# Nanobody side chains at an aminotransferase surface

Target sequence: VVAGVRAALRHLKADGAPRRALAARAASIKAGMQRLRLPVLPSPSHILPVMIGDAATARAVTDALMDEHGVYIQPVNFPTVPRGTERLRVTPTPLHSDDDEDHLLQALAAVWADNADWRRFSAAALRTVEPA

Starting nanobody (VHH) sequence: QVQLVETGGGLVQAGGSLRLSCAASGNISRINEMGWYRQAPGKQRELVAAITRKGRTDYADSVQGRFTISRDNAKNAVYLQMNSLTPEDTAVYFCNAEILRRGRGPSFEDYWGQGTQVTVSS

The target was an aminotransferase class I/II-fold pyridoxal phosphate-dependent enzyme from Alphaproteobacteria, possibly just one domain of it. The nanobody's CDR3 lay across target R35, L36 and R37 and a helical stretch from D98 to A113, while CDR1 and CDR2 reached the region from A113 to R120. Numbering is sequential along each chain and follows no antibody scheme.

Every structure and binding effect described here was computed, not measured. Each mutant was made from, and compared with, the running best, which was initially the starting nanobody.

## CDR3 and its neighbouring loops

The first mutant, L100V/D110Y, altered two CDR3 residues. Binder L100 had packed on target A109, and binder D110 had formed a salt bridge with target R37. The result was a large predicted loss. No reliable pose emerged, so the effects of the shorter valine and the bulky tyrosine could not be separated.

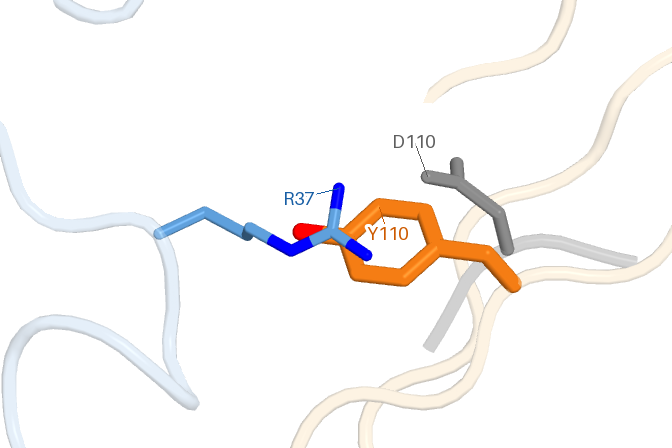
D110Y beside target R37, laid onto the earlier pose, with the old side chain gray, the new one orange and target residues blue. In every panel, a dashed line is a polar contact in that particular model; the description keeps to bonds found in a majority of the models.

In D58W/G103Q/F108M, the CDR2 aspartate had no steady partner, while the backbone of binder G103 hydrogen-bonded to target Q106. Binder F108 had rested on target L36 and W112, with backbone hydrogen bonds to R35 and R37. This mutant was a better predicted binder and became the running best. All those backbone bonds survived. Binder W58 packed on target R120, M108 fitted against target L36, R37 and A113, and binder E33 gained a salt bridge to target R120. The added aromatic surface and the flexible methionine may both have helped.

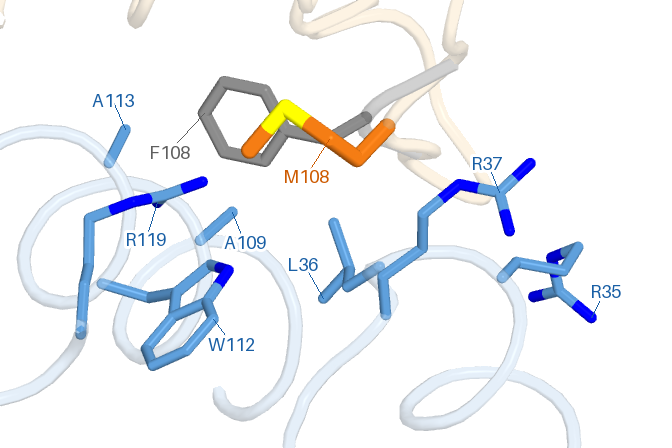
F108M among target R35, L36, R37, W112 and A113.

N32I/E33K/R104W involved CDR1, where N32 had touched target A113 and E33 had paired with target R119 and R120. In CDR3, R104 had bonded to target D99 and the D98 backbone while lying on D102. The combination was predicted to be severely damaging and gave no dependable pose. A lysine facing arginines and an acidic patch deprived of its partner were both plausible causes.

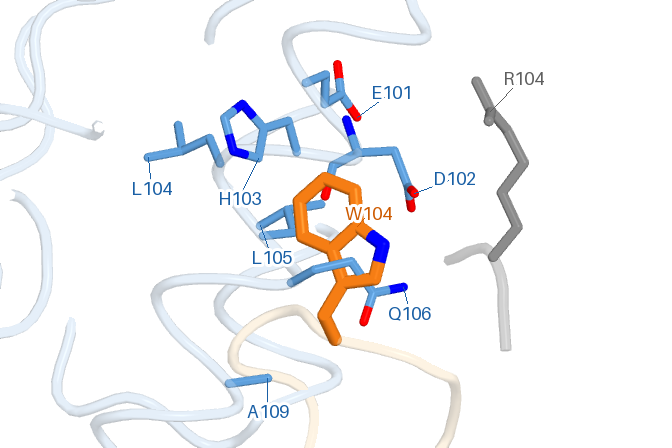
R104W laid onto the earlier pose, near target D102, H103 and Q106.

E33D/L100Y shortened the binder's acid facing target R119 and R120 and enlarged its leucine on target A109. A predicted loss followed. Binder D33 only grazed target W118, and although Y100 reached target L36 and A109, the pose shifted and CDR3 lost hydrogen bonds to target Q106 and D98. Aspartate seemed to offer neither the reach for the old salt bridges nor much packing in their place.

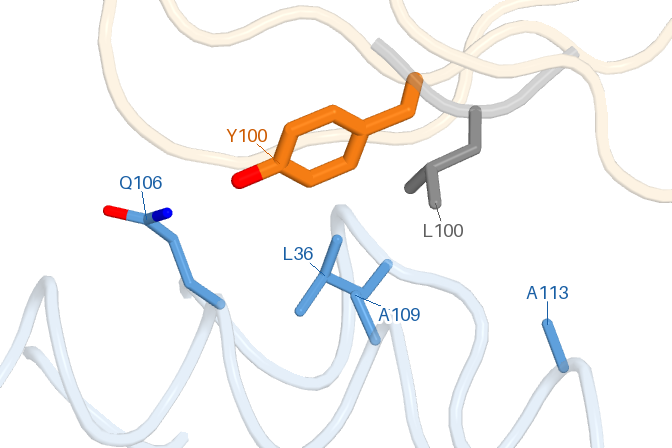
L100Y beside target L36, Q106, A109 and A113.

## The CDR3 tip and the charged rim

Binder P106 had nestled against target L36, L105 and Q106, with S107 alongside on target R35. P106E/S107G was a much poorer predicted binder. Both new residues merely brushed target R35 and L36, and binder L100 left target A109. Removing proline and adding glycine probably loosened the loop, while glutamate was ill suited to the leucine patch.

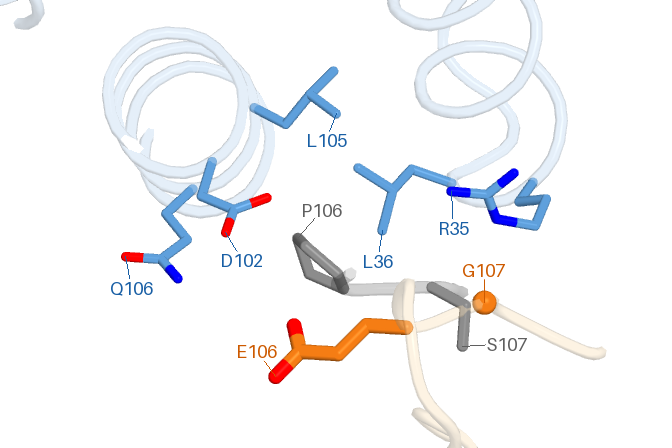
P106E/S107G near target R35, L36, D102, L105 and Q106.

E98L/Q103N/R104Y replaced three CDR3 residues: the salt-bridge partner of target R119, a backbone partner of target Q106, and the arginine at target D98, D99 and D102. It was predicted to be damaging. Binder N103 kept the backbone bond, and L98 and Y104 still packed on target R119 and D102, respectively. Both salt bridges and the D98 bond were gone, however, suggesting that packing alone did not compensate.

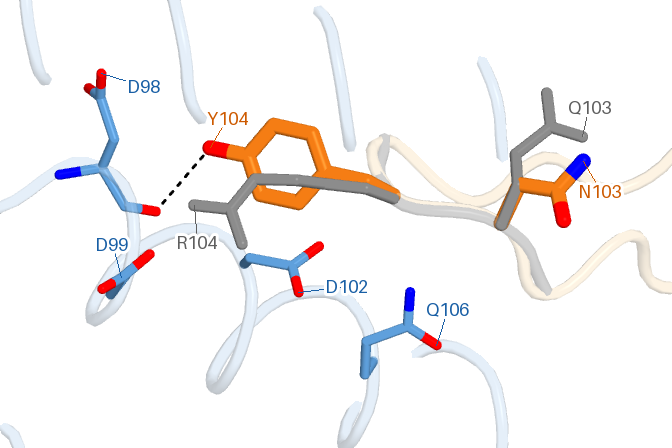
R104Y and Q103N near target D98, D99, D102 and Q106.

Binder R102 had used its backbone to bond with target Q106, and D110 had packed and paired with target R37. R102I/D110K brought a large predicted loss, with no trustworthy pose. Lysine may have been repelled by target R37, though the isoleucine could also have disturbed the loop.

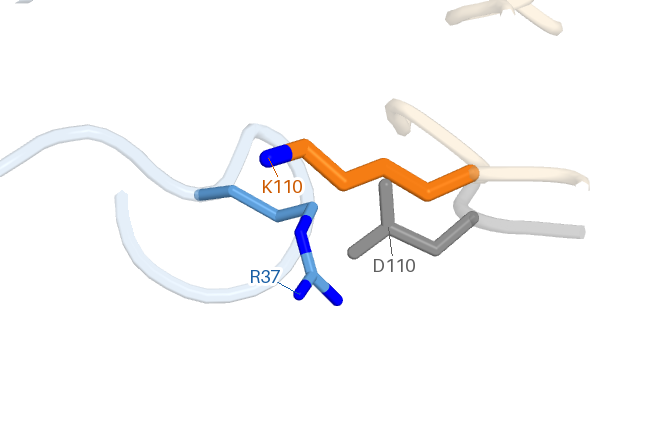
D110K beside target R37.

N32G/R56L/D110H changed a residue in each CDR, at contacts with target A113, D117 and R37, respectively; the latter two were salt bridges. Predicted binding fell sharply. Binder G32 and L56 found no steady partners, and H110 kept only the packing on target R37. Giving up several interactions without replacement was the likely cost.

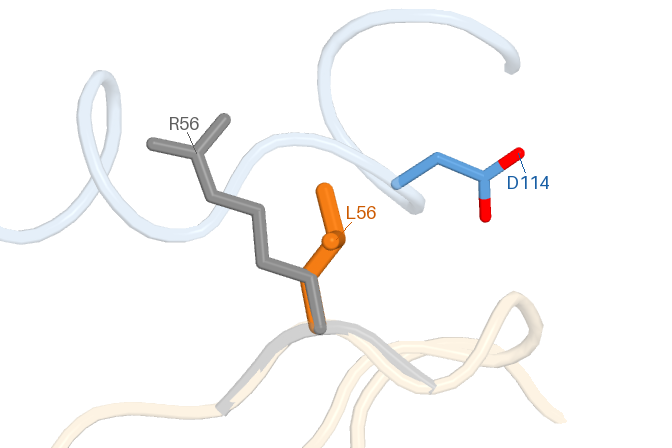
R56L near target D114, with the old binder laid onto the new pose.

G105E/D110Q altered a CDR3 glycine whose backbone bonded to target D102, along with the binder's aspartate paired with target R37. This was a far poorer predicted binder. Binder E105 lay on target R35 without the D102 bond, neighbouring bonds to target Q106 and D98 disappeared, and Q110 packed on target R37. The disruption around position 105 suggested that the turn depended on glycine's small size or backbone freedom.

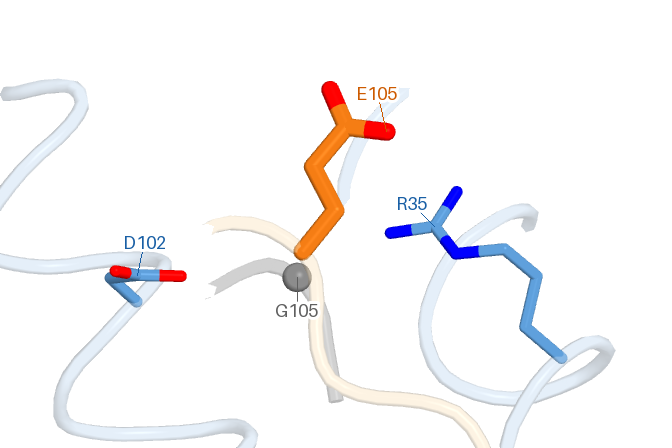
G105E between target R35 and D102.

R53Y/R104W/G105H put rings in place of binder R53, paired with target D114, R104, paired with target D99, and G105, bonded to target D102. The predicted loss was large, and no pose could be assigned with confidence. Lost charge pairing and crowding of the turn were possible explanations.

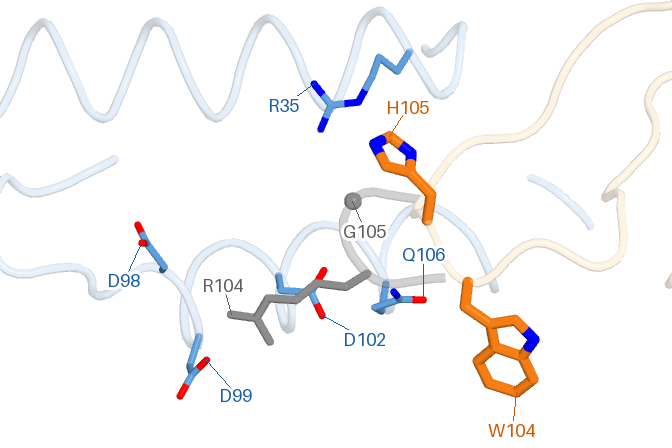
R104W/G105H laid onto the earlier pose, near target R35, D98, D99, D102 and Q106.

## The alanine face and its borders

E33I/Q103G removed the CDR1 salt bridges to target R119 and R120 and restored the original glycine at the backbone contact with target Q106. It produced a predicted gain and became the running best. In a shifted pose, binder I33 packed on target A113 and W118, and G103 kept its hydrogen bond. Binder T52 and K54 gained polar contacts with target D114 and E68, respectively, while R56 and W58 lost their contacts with target D117 and R120. Nonpolar packing at position 33 may have been worth more than exposed salt bridges, although that change was never tested alone.

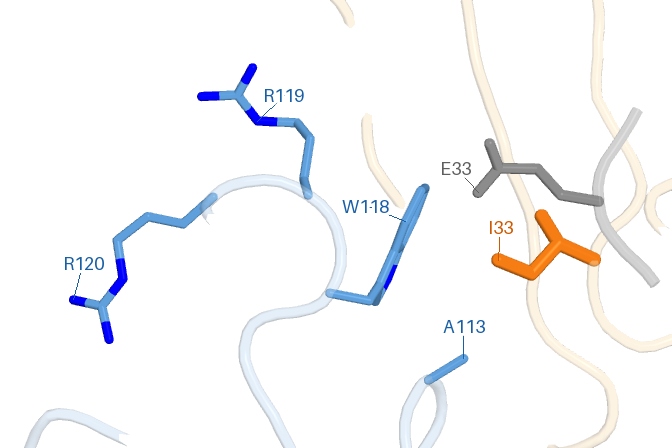
E33I among target A113, W118, R119 and R120.

Binder L100 now lay on target A109 and A110, whereas E109 scarcely reached target R37. L100W/E109Y was predicted to be highly damaging and yielded no reliable pose. Tryptophan may have been too large for a place held close against the helix, but the tyrosine's part remained unknown.

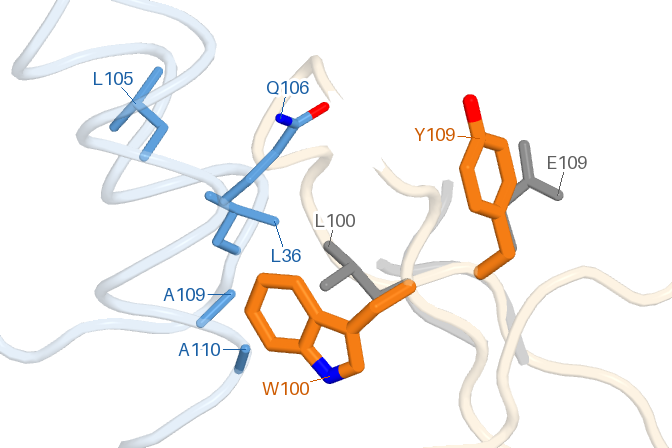
L100W/E109Y laid onto the earlier pose, near target L36, L105, Q106, A109 and A110.

G105Q/P106K replaced the binder's glycine bonded to target D102 and its proline, which packed on target L36, D102, L105 and Q106 and made a backbone bond to R35. Another large predicted loss resulted, without a credible pose. As with the earlier changes here, long polar side chains probably could not reproduce the compact turn.

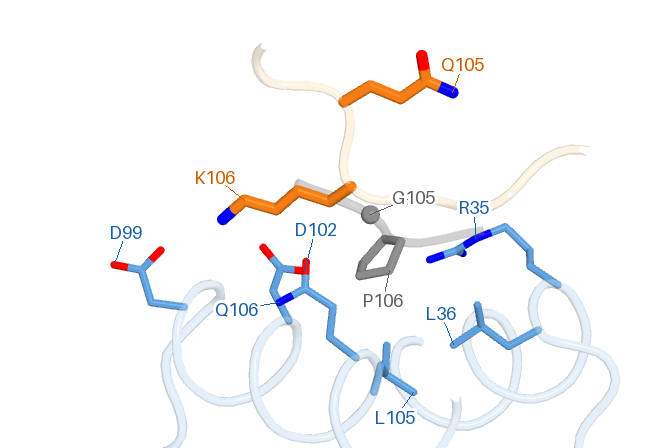
G105Q/P106K laid onto the earlier pose, near target R35, L36, D102, L105 and Q106.

In N32D/D110Q, the CDR1 asparagine had only skimmed target A109, A110 and A113, and the CDR3 aspartate had paired with target R37. The pair was predicted to be advantageous and became the running best. The pose shifted again: binder D32 packed on target A113, Q110 on target R37, and both I33 and A50 on target R119, with I33 leaving W118. Improved seating may have outweighed the lost charge pair. The R37 salt bridge was thus dispensable in this setting, pointing to G105E as the likelier liability in G105E/D110Q.

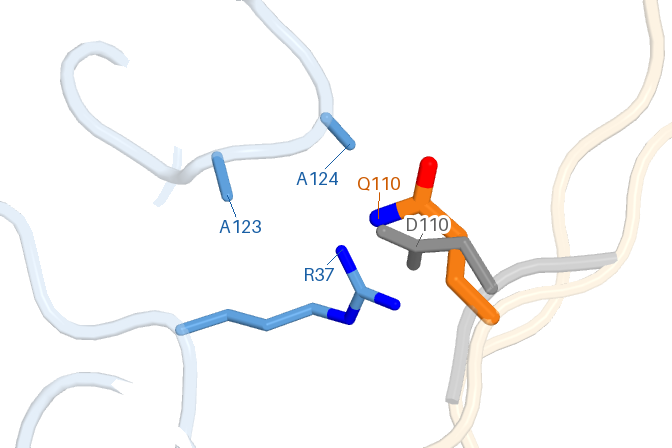
D110Q near target R37, A123 and A124, with the old binder laid onto the new pose.

## The CDR2 edge and adjoining contacts

R56K/T57L/S107T changed two CDR2 residues that lightly touched the target, R56 at D114 and A116 and T57 at A116 and D117, plus the CDR3 serine on target R35. The mutant was a poorer predicted binder. Binder K56 packed on target N115, L57 stayed peripheral and T107 remained on target R35. Binder A50 and L100 lost contact with target R119 and A113, respectively, hinting at a less snug fit.

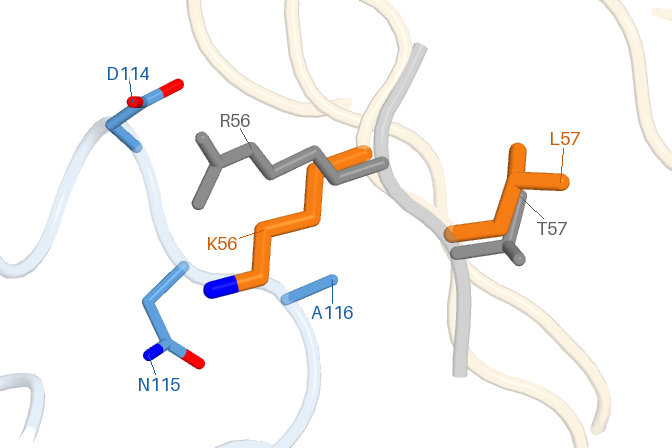
R56K/T57L near target D114, N115 and A116.

R53S/R56K/S107T repeated the changes at those contacts with target D114, A116 and R35, this time alongside a change to binder R53, which had no steady partner. It was predicted to be tolerated, with essentially no difference, and the running best was kept. Binder S53 stayed unengaged, K56 formed a salt bridge with target D114, and T107 packed as serine had. The comparison implicated T57L in the previous loss, unless R53S had compensated here.

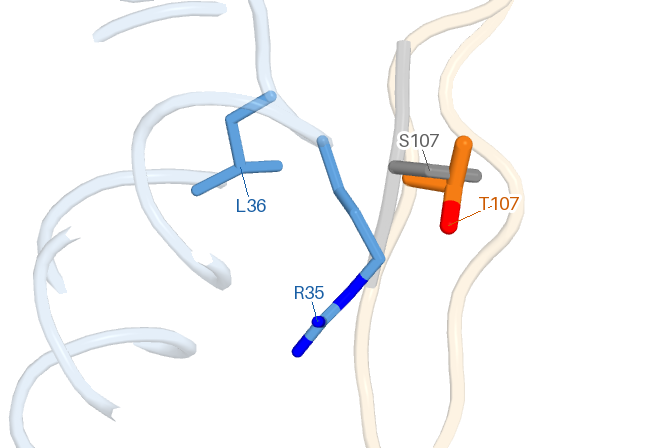
S107T beside target R35 and L36.

D32E/L100I lengthened the binder's acid on target A113 and moved the branch point of its leucine on target A109 and A113. The predicted loss was large. Binder E32 still touched target A113 but came close to the like-charged D114, while I100 packed on target A109 and A110. The pose shifted, and binder A50 left target R119. Repulsion and altered shape may each have contributed.

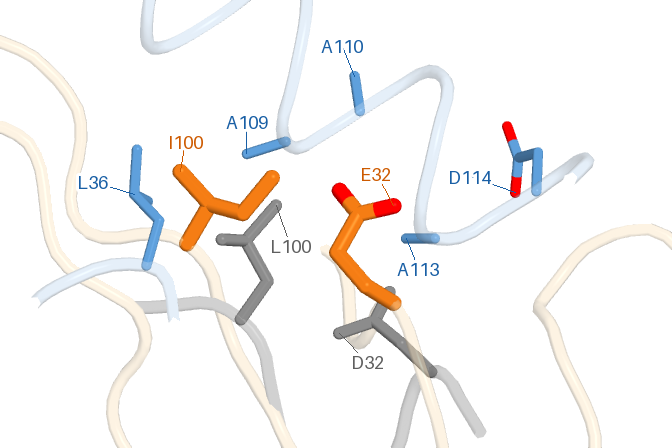
D32E/L100I near target L36, A109, A110, A113 and D114.

T57I/E98W replaced the CDR2 threonine at the fringe of target A116 and D117 and the CDR3 glutamate that packed and paired with target R119. This mutant was a much poorer predicted binder. It adopted a different pose, with binder W98 on target D99, D102 and H103 and I57 just reaching target A110 and A113. Losing the R119 partner, or accommodating tryptophan, may have dislodged the nanobody.

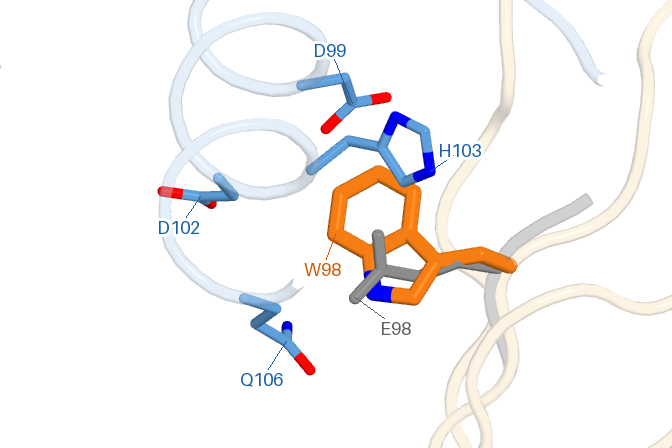
E98W near target D99, D102, H103 and Q106, with the old binder laid onto the new pose.

## The assembled interface

The best design overall carried N32D/E33I/D58W/F108M/D110Q. It was a far better predicted binder than the starting nanobody, and its interface was modelled with confidence.

Final sequence: QVQLVETGGGLVQAGGSLRLSCAASGNISRIDIMGWYRQAPGKQRELVAAITRKGRTWYADSVQGRFTISRDNAKNAVYLQMNSLTPEDTAVYFCNAEILRRGRGPSMEQYWGQGTQVTVSS

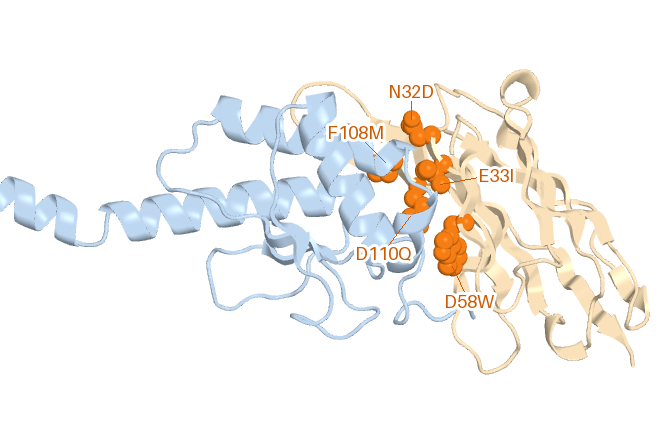
The final complex, with the target pale blue, the binder pale orange and side chains that differ from the start as orange spheres.

## What this target wants

The predictions favored a compact CDR3 turn, with binder G105 followed by P106 on target L36 and L105. Binder L100 suited target A109 and A113; every mutant with a smaller, aromatic or differently branched residue there was a poorer predicted binder. M108 combined nonpolar packing with backbone bonds to target R35 and R37. Positions 103 and 107 were more permissive, accepting glycine or glutamine and serine or threonine, respectively.

Charge was favored selectively. The best design retained binder R104 against target D99, E98 against target R119 and K54 against target D114. Elsewhere it relied on packing: binder I33 and A50 on target R119, T52 on target D114 to A116, W58 on target A116, D117 and R120, D32 on target A113, and neutral Q110 on target R37. Framework Q39, Q44 and L47 added contacts with target P131, R127 and R119, respectively.

The predictions argued against disturbing the glycine-proline turn, putting aromatics at binder 98, 100 or 104, placing lysine opposite the target's arginines, extending the acid at binder 32 toward target D114, or adding nonpolar bulk at binder 57. Because every mutant combined changes, these preferences remain inferences about individual positions.